Mutations in a nanobody designed against a bacterial helix-turn-helix regulator

The starting design was a 118-residue nanobody set against a mostly helical surface of a bacterial helix-turn-helix transcriptional regulator. All structures and binding outcomes described here were predicted by a model, and none was measured. Residues are numbered sequentially along each chain, not by an antibody scheme.

Target sequence: MVEKIFRSQCPISSGLDLFGDKWSLLIVRDLLYHSERTFKDFSQSSENISSARLADRLSKLEKSGFLTKSKHPTNKKVFLYHLTQKGRDLAPILAEFVCWSNKYLNDHISEESKLFAEQLKDNREQVLSKYQNP

Starting nanobody: EVQLVESGGGLVQPGGSLRLSCAASGFRFDLWTMSWVRQAPGKGLEWIGRISPFGVTRYNPSLKSLVTISRDNSKNTLYLQMNSLRAEDTATYYCARNKPFRDSFDYWGQGTTVTVSS

The predicted pose of the binder on its target:
């Protein structure tokens, strides 16, 4: 039997099948800022992902080619996670979340987020290149 | 490990100027918004301002005319220029790293002390 990952050939639906849960894009967000992260680092995020959900999402993102893991150089029981280029190429999608939220959720989001949205509006290519091309 | 080390503090006369530096290491400094915060003796923390990775600043309105924040991403260094210093500007000055998409901070320096006294 072939495992069925995608619900249809629709590119929007296909993206959602890979990273449309509540956690995948937040894992990517953290790795765009912190070249590498451990499981403990992810578990301490503000959004309070459970250990079981985090383990599941990291495994699925690795299998889908968005990130890789390696053993920690000084603690062999710990993995370090890194984005692949495929993973870094999600940065434009995250940017659209920022822009949409700045327009419709302005009273909720932080002042830091509003500043970032202004920079995306004014200098999108320059801003995104810092994350996609480290 | 993330490190933020402030320098440039010291004794200065009223009306003087001082430039503080914050040396950053252990992270991609060029991706992060950075802030300056101060604490006068016996007082709470007072946010001075922040600077985006691209040099866009925002300041505490009460301090806007007194300070200038800049950064040099090639040197991983954050700066605070203070002019026309007054006794009430006596404080410990900290650099801090803003959490992405948050108005809070995840790392602080140990601070550098500025004393404005004749």
């Amino acid at each position: 039997m072939v495992e069925k990952i995608f619900r249809s050939q629709c590119p929007i639906s296909s993206g959602l099948d890979l990273f449309g849960d509540k956690w995948s894009l937040l894992i990517v967000r953290d790795l765009l800022y912190h070249s590498e992260r451990t499981f403990k680092d992810f578990s301490q995020s503000s959004e309070n992902i459970s250990s079981a959900r985090l383990a599941d999402r990291l495994s699925k993102l690795e299998k889908s080619g968005f990130l890789t893991k390696s053993k920690h150089p000084t603690n062999k029981k710990v993995f370090l996670y890194h984005l692949t280029q495929k993973g870094r190429d999600l940065a434009p999608i995250l940017a659209e979340f920022v822009c949409w939220s700045n327009k419709y959720l302005n009273d909720h989001i932080s002042e830091e987020s509003k500043l970032f949205a202004e920079q995306l509006k004014d200098n999108r290519e320059q801003v995104l290149s810092k994350y996609q091309n480290p | 490990e993330v490190q933020l080390v402030e320098s440039g503090g010291g004794l200065v006369q009223p009306g003087g100027s001082l430039r503080l530096s914050c040396a950053a290491s252990g992270f991609r400094f060029d991706l992060w918004t950075m802030s300056w915060v101060r604490q006068a003796p016996g007082k709470g923390l007072e946010w001075i301002g922040r600077i985006s990775p691209f040099g866009v600043t925002r300041y505490n309105p009460s301090l806007k005319s007194l300070v200038t924040i800049s950064r040099d991403n090639s040197k991983n260094t954050l700066y605070l220029q203070m002019n026309s210093l007054r006794a009430e500007d006596t404080a410990t000055y900290y650099c801090a790293r803003n959490k992405p998409f948050r108005d809070s901070f995840d790392y602080w320096g140990q601070g550098t002390t500025v004393t404005v006294s004749s």

CDR1 lay against target Tyr33, His34, Lys130 and Tyr131 and reached Glu112. CDR2 ran along the target from Glu111 to Lys130, while CDR3 placed Phe101 among target Arg29, Tyr33, Val98, Ser113 and Phe116. Each variant was built from and compared with the parent sequence, meaning the best design up to that point.

When Trp32→Phe was introduced into CDR1, predicted binding held steady. The smaller ring packed against target Tyr33 and His34 as the indole had, suggesting that the extra bulk added little. The parent sequence kept Trp32.

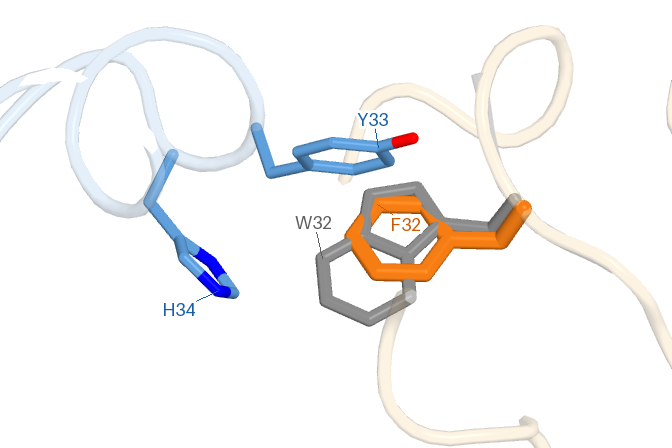
Trp32→Phe beside target Tyr33 and His34, with the old side chain gray, the new one orange and target residues blue. The close-ups each come from a single predicted structure, whose polar contacts are dashed; the text follows the consensus of the predictions, so the two can differ.

Ser52→Lys + Arg102→Thr seemed to diminish predicted affinity sharply. Ser52 in CDR2 had touched target Leu115 and hydrogen-bonded to Gln119, while Arg102 in CDR3 had formed a salt bridge with target Glu47, close to the like-charged Arg29. The variant could not be placed reliably, so crowding by lysine and loss of the salt bridge both remained possible causes.

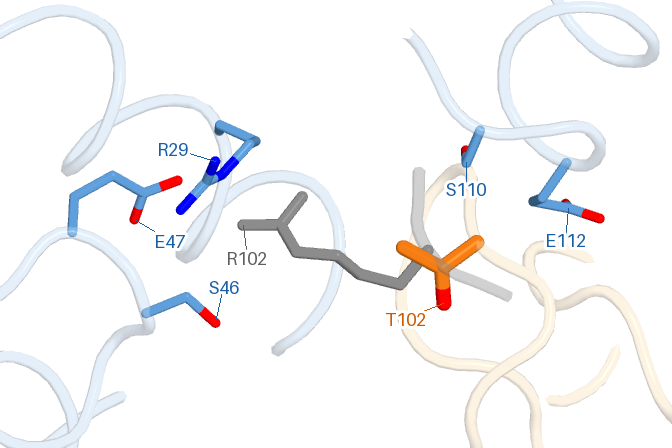
Arg102→Thr laid onto the earlier pose, near target Arg29, Ser46 and Glu47.

With Pro100→Leu in place, modelled binding was weaker than for the parent sequence. Either residue rested on target Tyr33, but binder Phe54 lost its contact with target Gln126. Proline restricts the backbone, and it may have held CDR3 in a shape that leucine could not maintain.

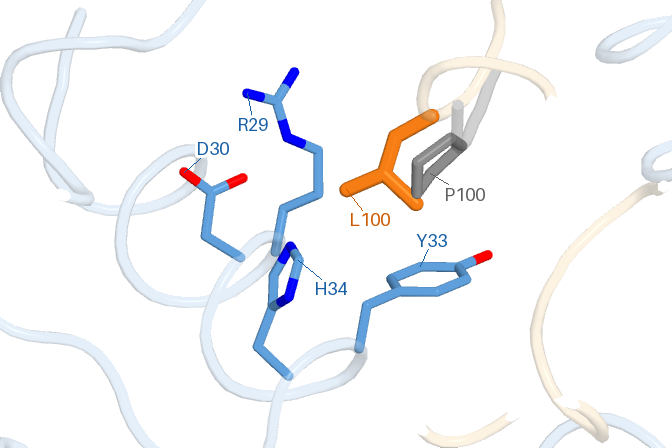
Pro100→Leu with target Arg29, Asp30, Tyr33 and His34.

When Arg28→Lys + Arg97→Leu was introduced, predicted binding declined steeply. Arg28 in CDR1 had only grazed target Ser35, Lys130 and Pro134, and Arg97 in CDR3 had hardly reached target His34. Such slight contacts did not explain the loss, and the variant gave no dependable structure to inspect.

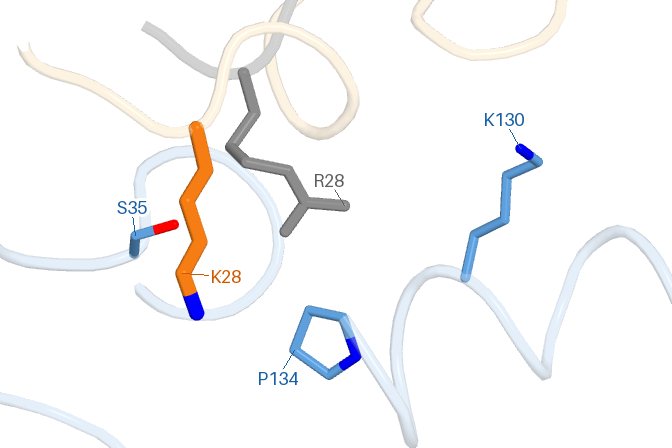
Arg28→Lys near target Ser35, Lys130 and Pro134.

Thr33→Ser in CDR1 seemed to enhance computed affinity. Threonine had both hydrogen-bonded to and pressed against target Glu112, whereas serine kept just the hydrogen bond. Removing the methyl group may have let the hydroxyl meet the carboxylate with less crowding. This variant became the parent sequence.

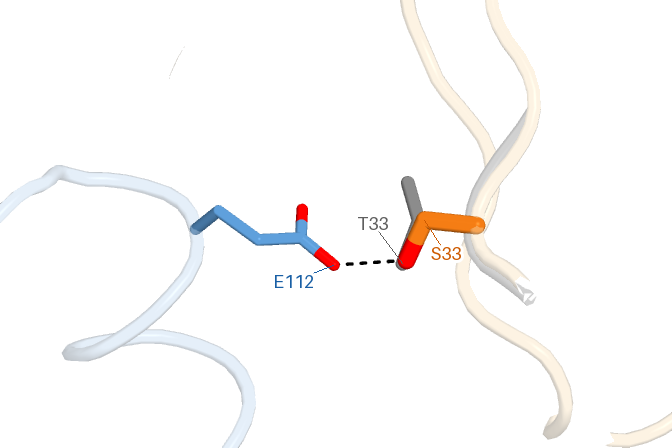
Thr33→Ser beside target Glu112.

With Asp30→Trp + Phe54→Gln in place, predicted binding was far weaker. Binder Asp30 had paired with target Lys130, and the Phe54 ring had lain across target Gln119, Gln126, Val127 and Lys130. No clear binding mode emerged. A charge pair and a broad nonpolar contact had been removed together, so their effects could not be separated.

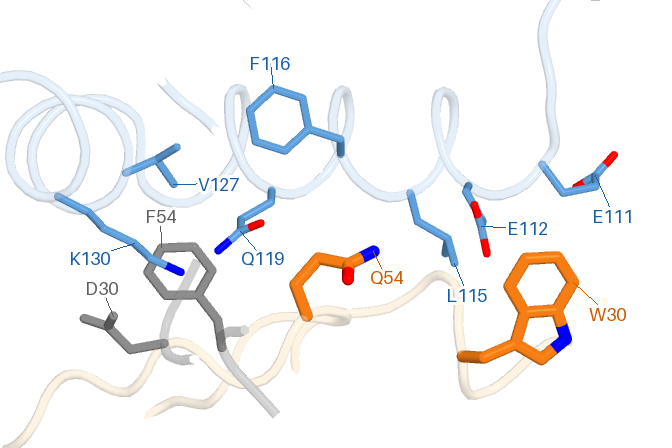
Asp30→Trp + Phe54→Gln with target residues including Gln119, Val127 and Lys130.

When Arg50→Tyr + Arg58→Gln was introduced into CDR2, modelled binding fell sharply. The arginines had formed salt bridges with target Glu112 and Glu118, respectively. Neutral replacements probably suited this acidic stretch poorly, although the variant's placement was too uncertain to confirm it.

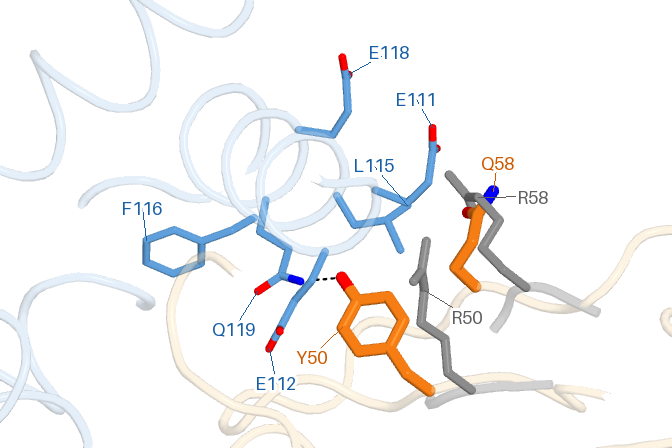
Arg50→Tyr + Arg58→Gln near target Glu111, Glu112, Leu115 and Glu118.

Leu31→Ile + Arg58→Asn appeared to reduce predicted affinity greatly. Leu31 had nestled among target Tyr33, Lys130 and Tyr131, and Arg58 had paired with target Glu118. The model settled on no trustworthy complex. Isoleucine branches closer to the backbone and may have fitted badly, or the short, neutral asparagine may have been responsible.

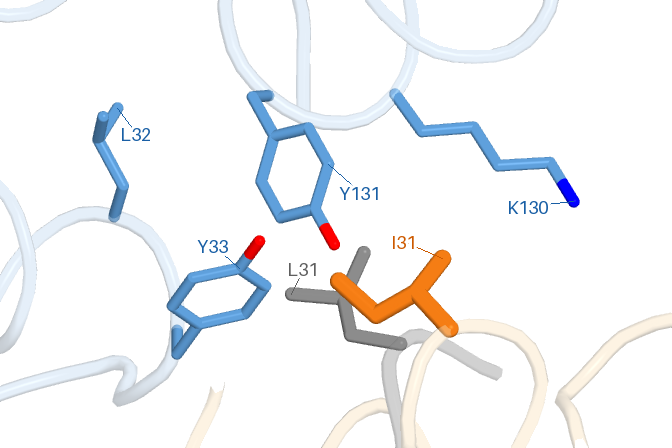
Leu31→Ile among target Leu32, Tyr33, Lys130 and Tyr131.

With Trp32→Phe + Ser52→Thr in place, computed binding was stronger than for the parent sequence. Phe32 kept the contact with target Tyr33 but not His34. Thr52 touched target Leu115 as serine had, while binder Val56 lost its own contact there. These contacts did not readily explain the gain. The earlier neutral result for Trp32→Phe hinted at a role for threonine's added methyl, but it came from a different background. Both mutations were carried forward.

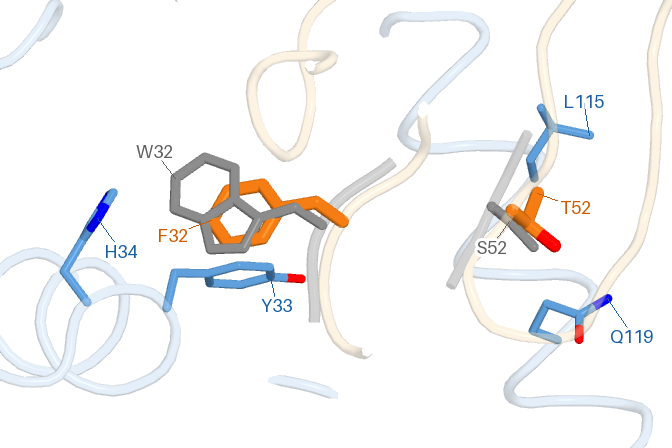
Trp32→Phe + Ser52→Thr with target Tyr33, His34, Leu115 and Gln119.

When Asp30→Tyr was introduced into CDR1, predicted binding dropped steeply. Tyrosine could not reproduce the salt bridge to target Lys130, and the nanobody no longer had a well-defined position. As a single mutation, this pointed more directly to the value of a small, acidic side chain here.

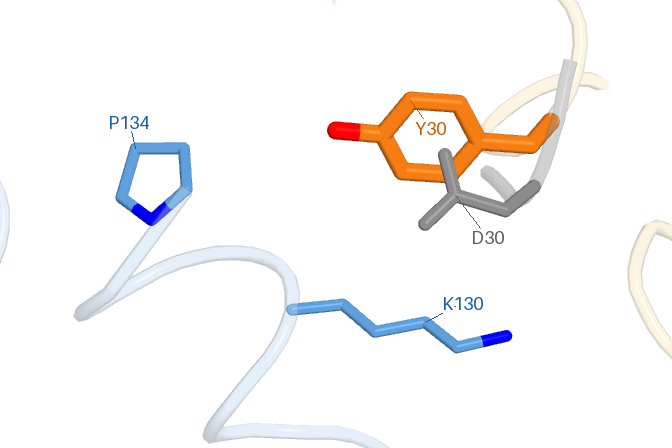
Asp30→Tyr near target Lys130 and Pro134.

Phe101→Arg seemed to diminish modelled affinity severely. The ring had sat among target Arg29, Tyr33, Val98, Ser113 and Phe116, with the residue's backbone hydrogen-bonded to target Ser110 and Ser113. No reliable arrangement was found for the variant. Arginine would have brought a charge into a largely nonpolar pocket beside another arginine, a likely mismatch.

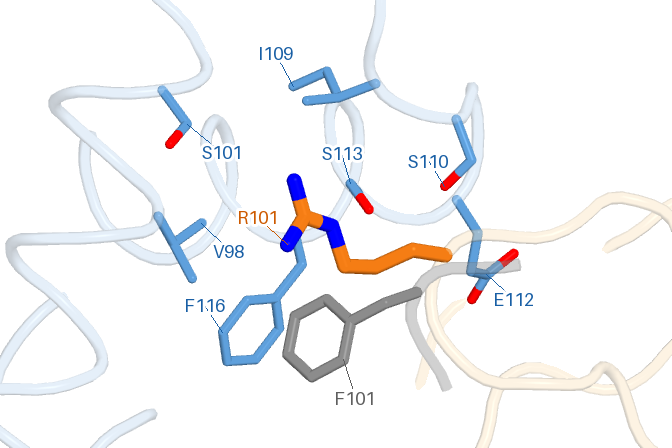
Phe101→Arg laid onto the earlier pose, near target Val98, Ser110, Ser113 and Phe116.

With Phe54→Ile in place, binding was predicted to be weaker. Isoleucine kept the contact with target Gln119 and picked up Asn123, but no longer reached Gln126, Val127 or Lys130. Binder Arg58 regained a salt bridge to target Glu118 that had lapsed in the parent sequence, which apparently did not make up for the ring's broad coverage.

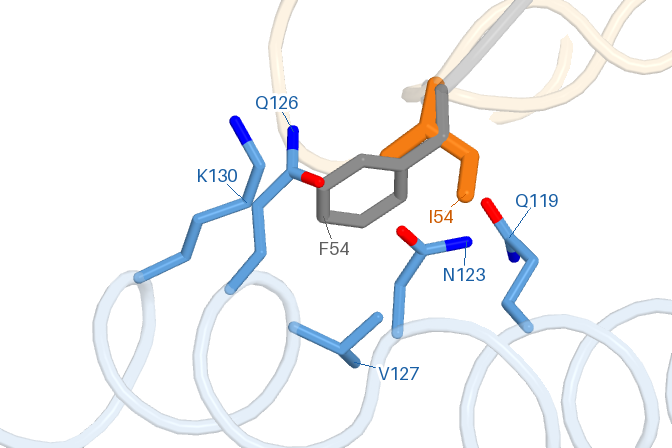
Phe54→Ile with target Gln119, Asn123, Gln126, Val127 and Lys130.

When Phe32→Arg + Asn98→Arg was introduced, computed binding declined greatly. Arg98 in CDR3 formed a salt bridge with target Glu112, which asparagine had only brushed. Arg32, however, merely skimmed target Tyr33 and His34, where phenylalanine had packed on the tyrosine. Lost aromatic packing may have outweighed the new charge pair, though neither mutation was tested alone.

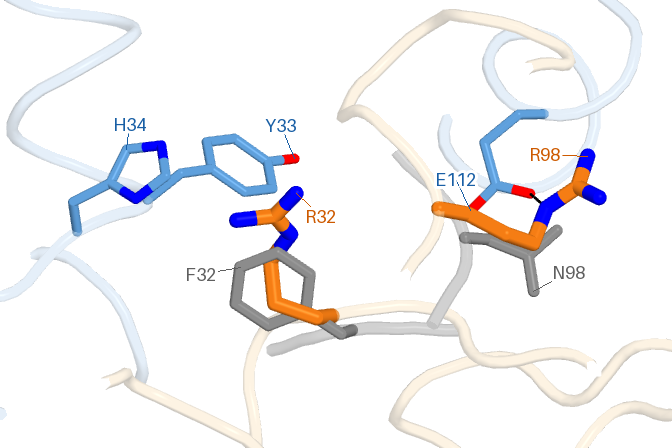
Phe32→Arg + Asn98→Arg with target Tyr33, His34 and Glu112.

Val56→Tyr + Asp103→Ser seemed to lower predicted affinity by a wide margin. Val56 had scarcely met target Gln119, whereas tyrosine lay against Glu118, Gln119 and Asp122 and hydrogen-bonded to Asp122. Binder Phe54 gained a backbone hydrogen bond to target Gln119, and binder Arg28 came off target Pro134. In CDR3, Asp103 had packed against target Ser110 and Glu111 and hydrogen-bonded to the backbone of Glu111 and Glu112, while serine only grazed Ser110. That loss plausibly outweighed the added CDR2 contacts.

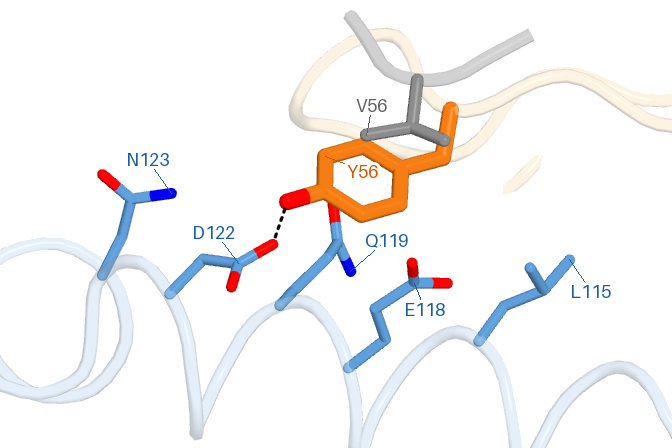
Val56→Tyr near target Glu118, Gln119 and Asp122.

With Asp30→Asn + Phe101→Leu in place, modelled binding was much weaker. Asparagine kept the size but not the charge that had paired with target Lys130. Leucine stayed nonpolar but offered less surface to the pocket lined by target Tyr33, Val98 and Phe116. The predicted complex was unreliable, and either change could have been the cause.

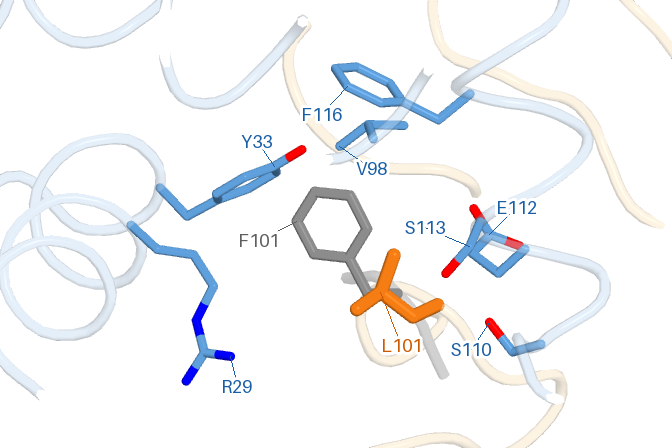
Phe101→Leu laid onto the earlier pose, among target Arg29, Tyr33, Val98 and Phe116.

When Asp103→Leu was introduced, predicted binding fell far below that of the parent sequence. Leucine made only glancing contact with target Glu112, losing the packing on Ser110 and Glu111 and the hydrogen bonds to the target backbone. Aspartate is well suited to the exposed amides at the start of a helix, and it probably capped this one in a way that neither leucine nor serine matched.

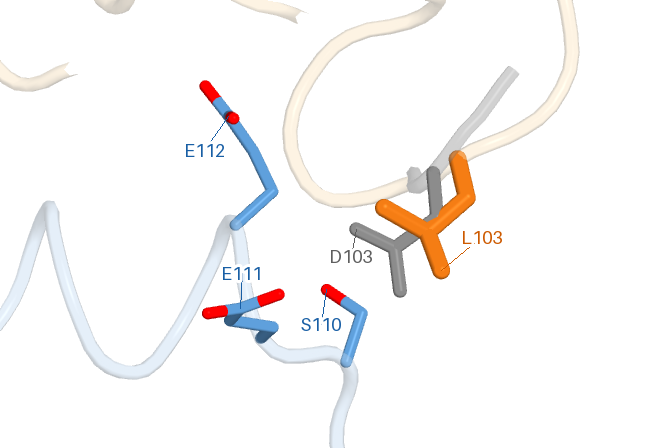
Asp103→Leu beside target Ser110, Glu111 and Glu112.

Val56→Ile + Arg102→Tyr seemed to enhance predicted affinity. Ile56 packed against target Glu118, where valine had only brushed Gln119. Arg102 had bonded to target Ser46 and Glu47 but sat near the positive Arg29; tyrosine hydrogen-bonded to both Arg29 and Glu47 and rested on Ser46. Binder Phe54 added a backbone hydrogen bond to target Gln119 and a contact with Asn123, and binder Arg58 paired again with target Glu118. Relief of charge repulsion and closer CDR2 packing could each have contributed. Both mutations were kept.

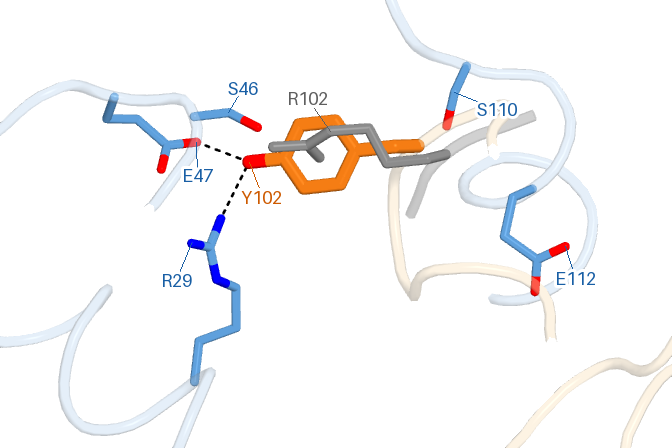
Arg102→Tyr with target Arg29, Ser46 and Glu47.

That variant was the best overall, carrying Trp32→Phe + Thr33→Ser + Ser52→Thr + Val56→Ile + Arg102→Tyr. It was predicted to bind far better than the starting design, and its interface was modelled with confidence.

Final nanobody: EVQLVESGGGLVQPGGSLRLSCAASGFRFDLFSMSWVRQAPGKGLEWIGRITPFGITRYNPSLKSLVTISRDNSKNTLYLQMNSLRAEDTATYYCARNKPFYDSFDYWGQGTTVTVSS

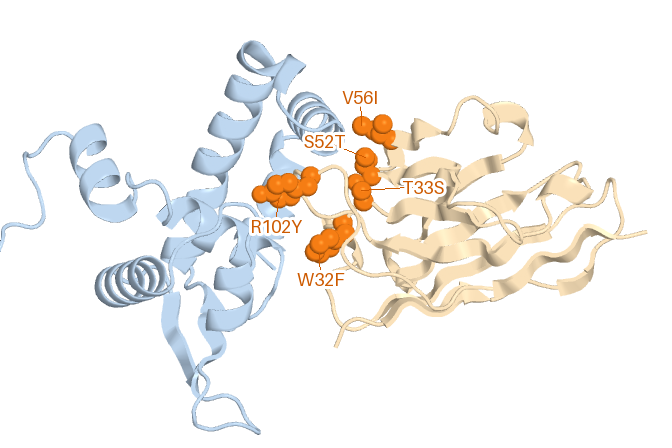
The whole final complex, with the target pale blue, the binder pale orange and side chains that differ from the start as orange spheres.

The predictions favored an interface carried by two aromatic and two acidic binder residues: Phe101 in the pocket by target Val98 and Phe116, Phe54 across the surface from target Gln119 to Lys130, Asp30 facing target Lys130, and Asp103 at the backbone of target Glu111 and Glu112. They also favored Pro100 and an aromatic ring at binder position 32, both against target Tyr33. Binder Leu31, Arg50 and Arg58 looked worth keeping, as did Arg28 and Arg97, though these were changed only in pairs.

Around that core, the predictions preferred a small hydroxyl at binder position 33 and, on the evidence of paired mutations, threonine at 52, isoleucine at 56 and a neutral, hydrogen-bonding tyrosine at 102. They argued against replacing the aromatic rings with aliphatic or charged side chains, removing either aspartate, or giving up an established contact to gain new ones elsewhere.